# An antibody against a Bacillaceae DUF2642 protein, side chain by side chain

A lone tryptophan sits on the last strand of the target, a DUF2642 domain-containing protein from Bacillaceae. Nonpolar residues follow it along the strand, and the binding site also takes in a helix and a strand bearing an arginine and a glutamate.

Target sequence: MTPQFMAFIDPYVYQTLQTIKGREVVIETVRGNIQGIIQDVKPDHIVLKSSDTLFFVRIQQITWIMPK

Starting antibody Fv: VH: EVQLLESGGGLVQPGGSLRLSCAASGFTFSRSFMSWVRQAPGKGLEWVSSILSSGDSTYYADSVKGRFTISRDNSKNTLYLQMNSLRAEDTAVYYCARMSPLIARSRNSEPVWGQGTTVTVSS VL: QAVLTQPASLSASPGASASLTCTLRSGLRLGQYQFYWYQQKPGSPPQYLLRYFSDSNKQQGSGVPSRFSGSKDASANAGILLISGLQSEDEADYYCMILHDLRLVFGGGTKLTVL

The structures and outcomes here are all predictions, with no experimental measurements behind them. Numbering runs sequentially along each chain, not by an antibody scheme. Antibody residues are labelled heavy-chain or light-chain, and unlabelled ones belong to the target.

## The light-chain loops along the strand and helix

Step 1 puts aspartate in place of light-chain Leu99 and glutamine in place of light-chain Leu102, and the modelled interface deteriorates sharply. Both CDR-L3 leucines originally rest against Pro67. The second also touches Val26, Met66 and Lys68 and shares a backbone hydrogen bond with Pro67. The variant cannot be placed reliably, so its contacts are unknown, but polar groups probably suit this greasy patch poorly.

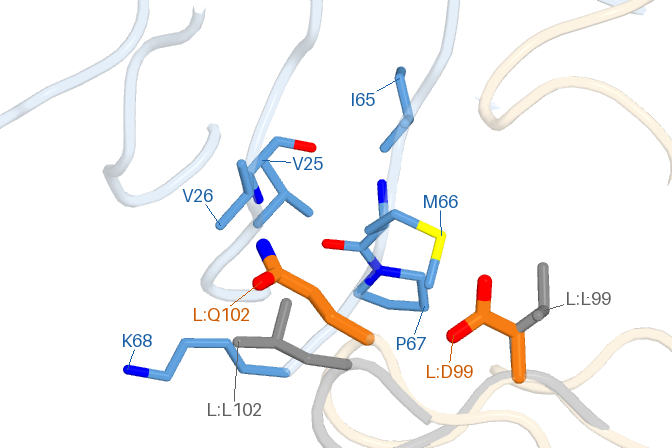
Light-chain Asp99 and Gln102 (orange) are laid over the old leucines (gray) in the earlier pose, beside target Val26, Met66, Pro67 and Lys68 (blue). Each close-up shows one of several predicted models, with close polar atoms joined by dashes; the discussion ignores those that don't recur across predictions.

With tyrosine in place of light-chain Phe53 and asparagine in place of light-chain Asp101, step 2 is about level with the start by the score. In CDR-L2, packing against Thr16 and Thr19 gives way to a hydrogen bond with Thr19, perhaps an even trade. The CDR-L3 residue only grazes the target in either form. The start remains the best design so far.

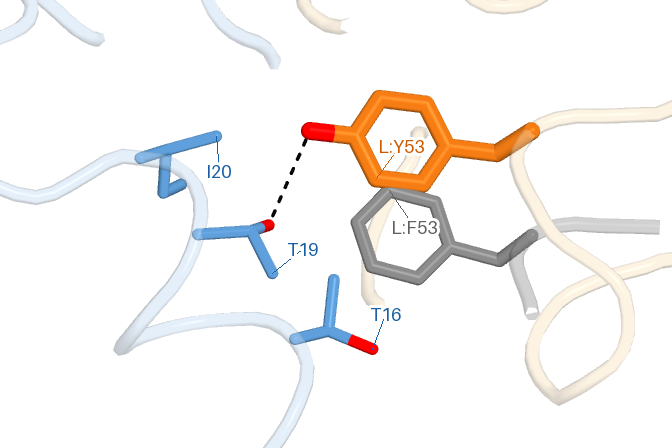
Tyrosine replaces light-chain Phe53 near target Thr16, Thr19 and Ile20.

Step 3, isoleucine in place of heavy-chain Met99 and aspartate in place of light-chain Phe53, gives a better predicted binder. The aspartate exchanges the ring's helix contacts for a salt bridge with Arg23, while the CDR-H3 position goes from brushing Trp64 to brushing Met66. The charge pair is a plausible cause, though the two substitutions cannot be separated. Both carry forward.

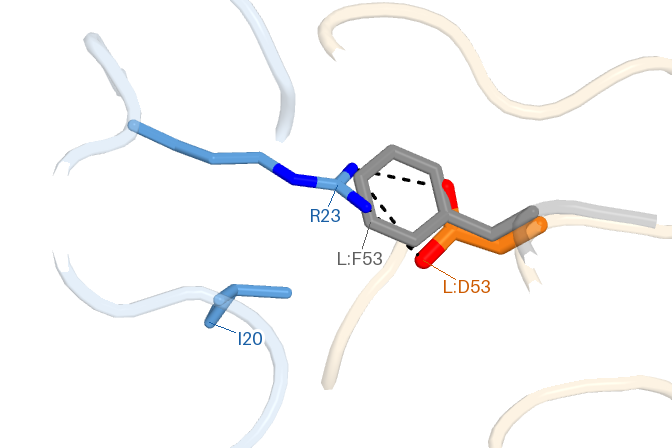
Aspartate replaces light-chain Phe53 near target Ile20 and Arg23, with the old binder laid onto the new pose.

## CDR-H3 and its light-chain neighbours

Step 4 brings isoleucine in place of heavy-chain Leu102 and leucine in place of light-chain Asn57, and the modelled interface improves. The isoleucine keeps a backbone hydrogen bond with Ile65 but leans on Ile20 and Ile65 instead of Pro67. The new CDR-L2 leucine covers Tyr12, Gln15 and Thr16, where asparagine packed only against Thr16. Broader nonpolar coverage of the helix may help, although the antibody also shifts, rearranging other CDR-H3 contacts. This becomes the best design so far.

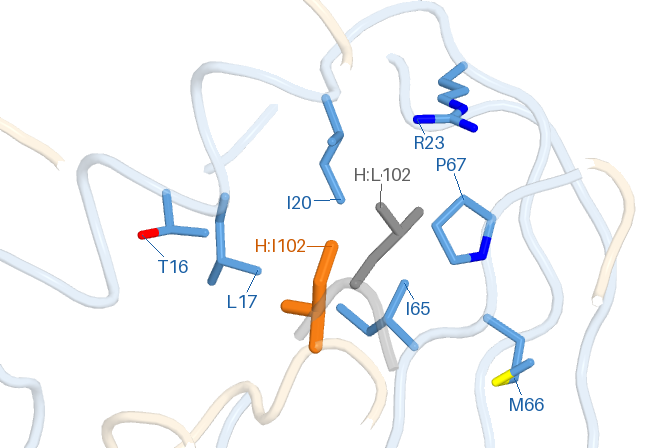
Isoleucine replaces heavy-chain Leu102 among target Ile20, Ile65 and Pro67.

Leucine in place of heavy-chain Ile102 and tyrosine in place of light-chain Asp53 make step 5 inferior by the score. The leucine touches Thr16, Ile20 and Pro67 but no longer packs against Ile65. The tyrosine adds contact with Thr16 and keeps the hydrogen bond to Thr19 that aspartate makes after step 4. As the antibody moves, CDR-H3 loses contacts with Trp64 and Ile62, which may outweigh these additions.

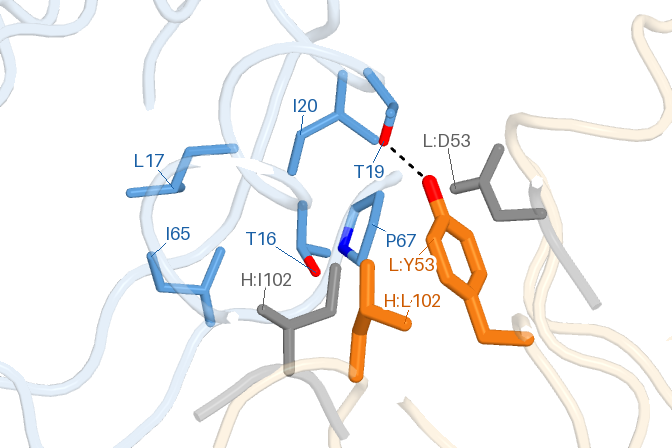
The substituted heavy-chain Leu102 and light-chain Tyr53 appear with target Thr16, Thr19, Ile20, Ile65 and Pro67.

Step 6 pairs tyrosine in place of heavy-chain Ser109 with tyrosine in place of light-chain Asp53, yielding a far poorer predicted binder. Heavy-chain position 109 has no lasting contact before or after. The light-chain tyrosine loses the Thr19 hydrogen bond and merely skims the helix, and in the shifted pose heavy-chain Ile102 stops packing against Ile20 and Ile65. The cost seems to spread beyond the substituted positions.

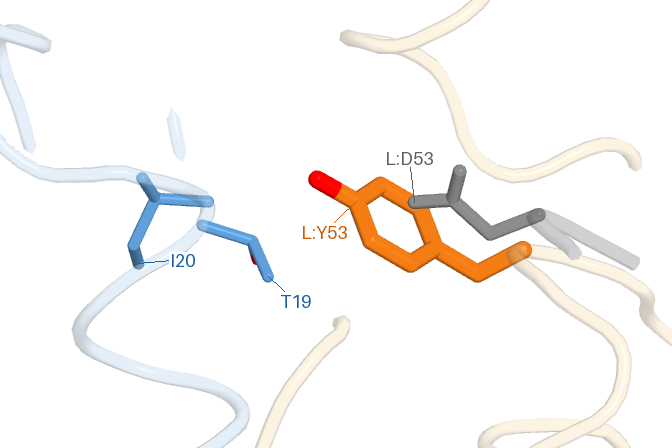
Tyrosine replaces light-chain Asp53 near target Thr19 and Ile20, with the old binder laid onto the new pose.

In step 7, with tyrosine in place of heavy-chain Arg107 and leucine in place of light-chain Gln34, the modelled interface deteriorates. Like the arginine, the tyrosine lies against Asp10 and Tyr12, but it reduces a salt bridge with Asp10 to a hydrogen bond. The light-chain position makes no stable contact either way. The missing charge may matter, as may a shift that removes some CDR-H3 packing on Trp64 and Ile65.

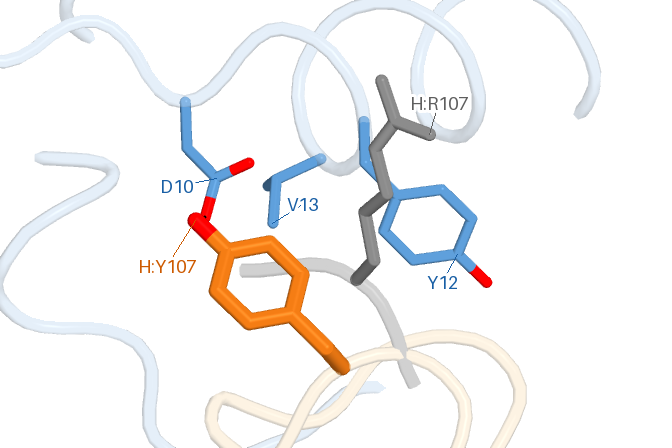
Tyrosine replaces heavy-chain Arg107 beside target Asp10, Tyr12 and Val13.

Step 8 has leucine in place of heavy-chain Ile102 and tyrosine in place of heavy-chain Ser109, and is a poorer predicted binder. The leucine retains Ile20 and Ile65 and adds Pro67, but the backbone hydrogen bond to Ile65 disappears. The tyrosine only just reaches Trp64. Other CDR-H3 contacts with Ile62, Trp64 and Met66 also go, suggesting a less well seated loop.

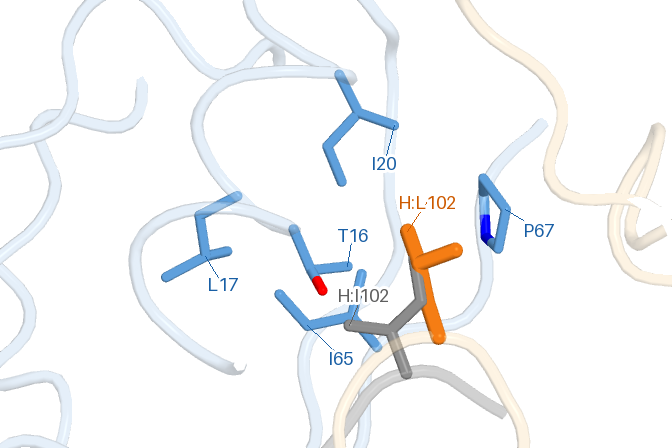
Leucine replaces heavy-chain Ile102 among target Ile20, Ile65 and Pro67.

Threonine in place of heavy-chain Arg31 and tyrosine in place of heavy-chain Ser100 leave step 9 inferior by the score. The threonine's backbone hydrogen-bonds to Trp64, which the arginine scarcely touched, but the tyrosine loses the serine's packing on that ring. The antibody shifts, and light-chain Tyr33 lets go of Arg23 as other residues engage it. A bulky ring may not fit where the serine sat.

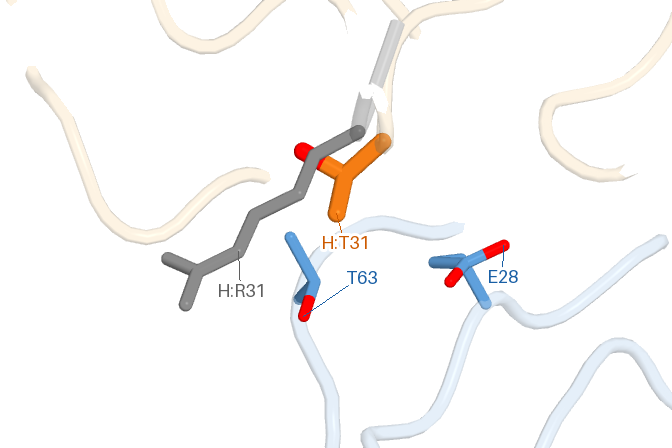
Threonine replaces heavy-chain Arg31 near target Glu28 and Thr63, with the old binder laid onto the new pose.

Step 10 sets glutamine in place of heavy-chain Ser100 and serine in place of light-chain Asp101, and the modelled interface deteriorates greatly. The heavy-chain position still packs against Trp64, and the light-chain position still grazes Pro67 and Lys68. The contacts do not explain this result. Step 4 remains the best design so far.

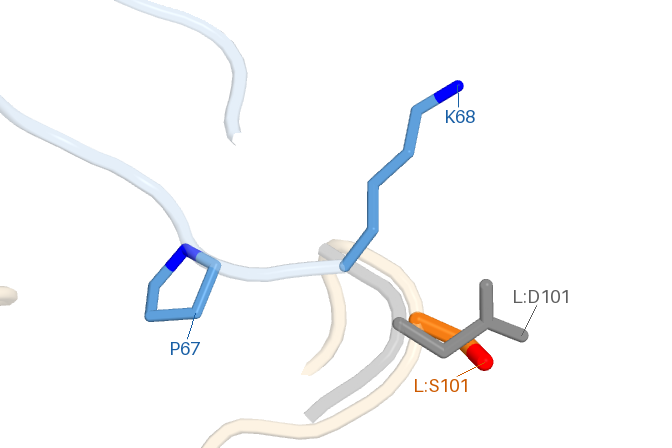
Serine replaces light-chain Asp101 beside target Pro67 and Lys68.

With tyrosine in place of heavy-chain Ile102 and leucine in place of light-chain Asp53, step 11 is superior by the score. The tyrosine gives up the Ile65 contacts but spans Thr16, Ile20 and Pro67 and hydrogen-bonds to Arg23. A ring with a polar tip seems suited to a nonpolar surface edged by a charge. The leucine packs against Thr19, which offers a methyl group, instead of hydrogen-bonding to it. Either could be responsible, and both join the best design so far.

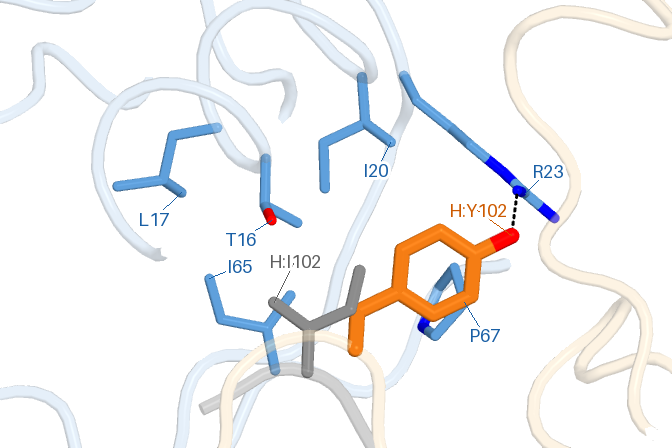
Tyrosine replaces heavy-chain Ile102 among target Thr16, Ile20, Arg23 and Pro67.

Step 12, threonine in place of heavy-chain Arg105 and tyrosine in place of heavy-chain Ser109, gives a comparable predicted binder. The arginine's packing on Gln60 gives way to faint contacts with Val13, Ile62 and Thr63, while the tyrosine settles against Trp64, which the serine only brushed. Loss and gain may cancel, and neither substitution is kept.

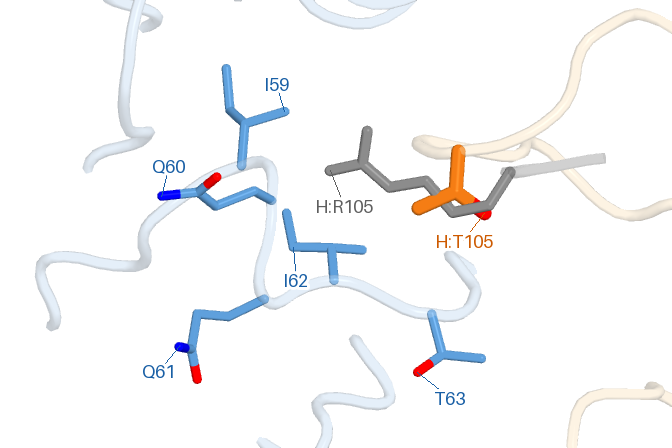
Threonine replaces heavy-chain Arg105 near target Gln60, Ile62 and Thr63.

## The helix face and the charged strand

Step 13 puts arginine in place of light-chain Ser56 and asparagine in place of light-chain Leu57, and is far inferior by the score. The arginine, like the serine, hardly meets the helix. The asparagine keeps Tyr12 and hydrogen-bonds to Thr16, but lacks the leucine's packing on Gln15 and Thr16. Together with step 4, this suggests a preference for leucine, although neither step tests it alone.

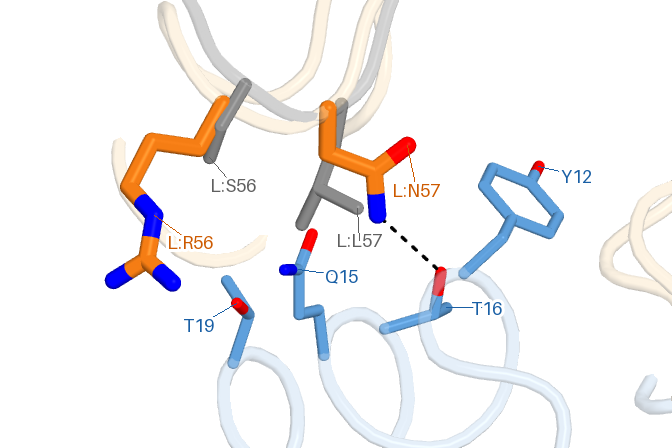
The substituted light-chain Arg56 and Asn57 appear with target Tyr12, Gln15 and Thr16.

Phenylalanine in place of heavy-chain Ser54 and arginine in place of light-chain Tyr33 make step 14 a much poorer predicted binder. The phenylalanine lies against Glu28 and Gly32, but CDR-H2 loses hydrogen bonds to Glu28 and Asn33. In CDR-L1, a ring that packed against Arg23 and hydrogen-bonded to it becomes a nearby positive charge. Repulsion and lost hydrogen bonds may both contribute.

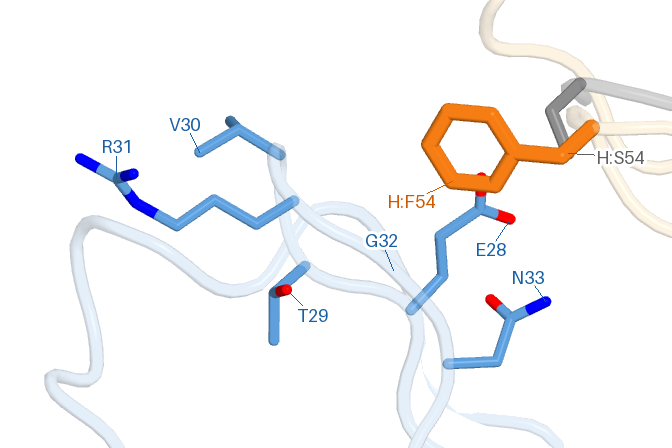
Phenylalanine replaces heavy-chain Ser54 near target Glu28, Gly32 and Asn33.

In step 15, threonine in place of heavy-chain Ser54 and glutamine in place of light-chain Tyr33 leave the design roughly unchanged by the score. The threonine preserves the backbone hydrogen bond to Glu28, while the glutamine scarcely reaches Arg23. The tyrosine's contacts therefore look dispensable here, which points to added charge or bulk as the trouble in step 14. Neither substitution carries forward.

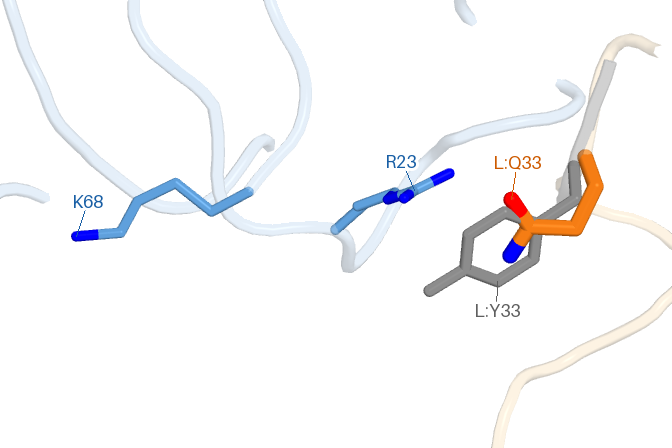
Glutamine replaces light-chain Tyr33 near target Arg23 and Lys68.

## The whole interface

The best design overall comes from step 11 and is a far better predicted binder than the start, with an interface modelled at moderate confidence. It differs from the start at heavy-chain Ile99 and Tyr102 and light-chain Leu53 and Leu57.

Final design: VH: EVQLLESGGGLVQPGGSLRLSCAASGFTFSRSFMSWVRQAPGKGLEWVSSILSSGDSTYYADSVKGRFTISRDNSKNTLYLQMNSLRAEDTAVYYCARISPYIARSRNSEPVWGQGTTVTVSS VL: QAVLTQPASLSASPGASASLTCTLRSGLRLGQYQFYWYQQKPGSPPQYLLRYLSDSLKQQGSGVPSRFSGSKDASANAGILLISGLQSEDEADYYCMILHDLRLVFGGGTKLTVL

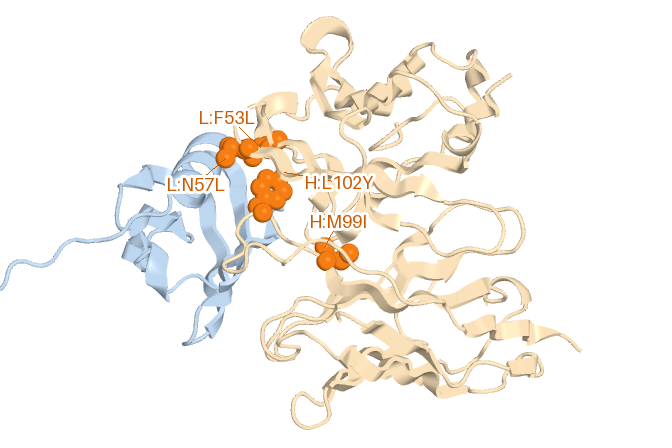
The final complex shows the target in pale blue and the antibody in pale orange, with side chains that differ from the start as orange spheres.

The predictions favor nonpolar cover for the last strand, with heavy-chain Phe33 and Pro101 on Trp64 and Met66, and light-chain Leu99 and Leu102 around Pro67. Along the helix they favor light-chain Leu53 and Leu57, with heavy-chain Tyr102 bridging helix and strand. The charged residues take hydrogen bonds: Glu28 from CDR-H2, where serine or threonine suits heavy-chain position 54, and Arg23 from neutral groups in CDR-L1 and neighbouring loops.

Because substitutions come in pairs, the cautions are inferences. The predictions argue against polar replacements for the CDR-L3 leucines, larger side chains at heavy-chain position 100, removing the charge of heavy-chain Arg107, a bulky ring at heavy-chain position 54, and a positive charge facing Arg23.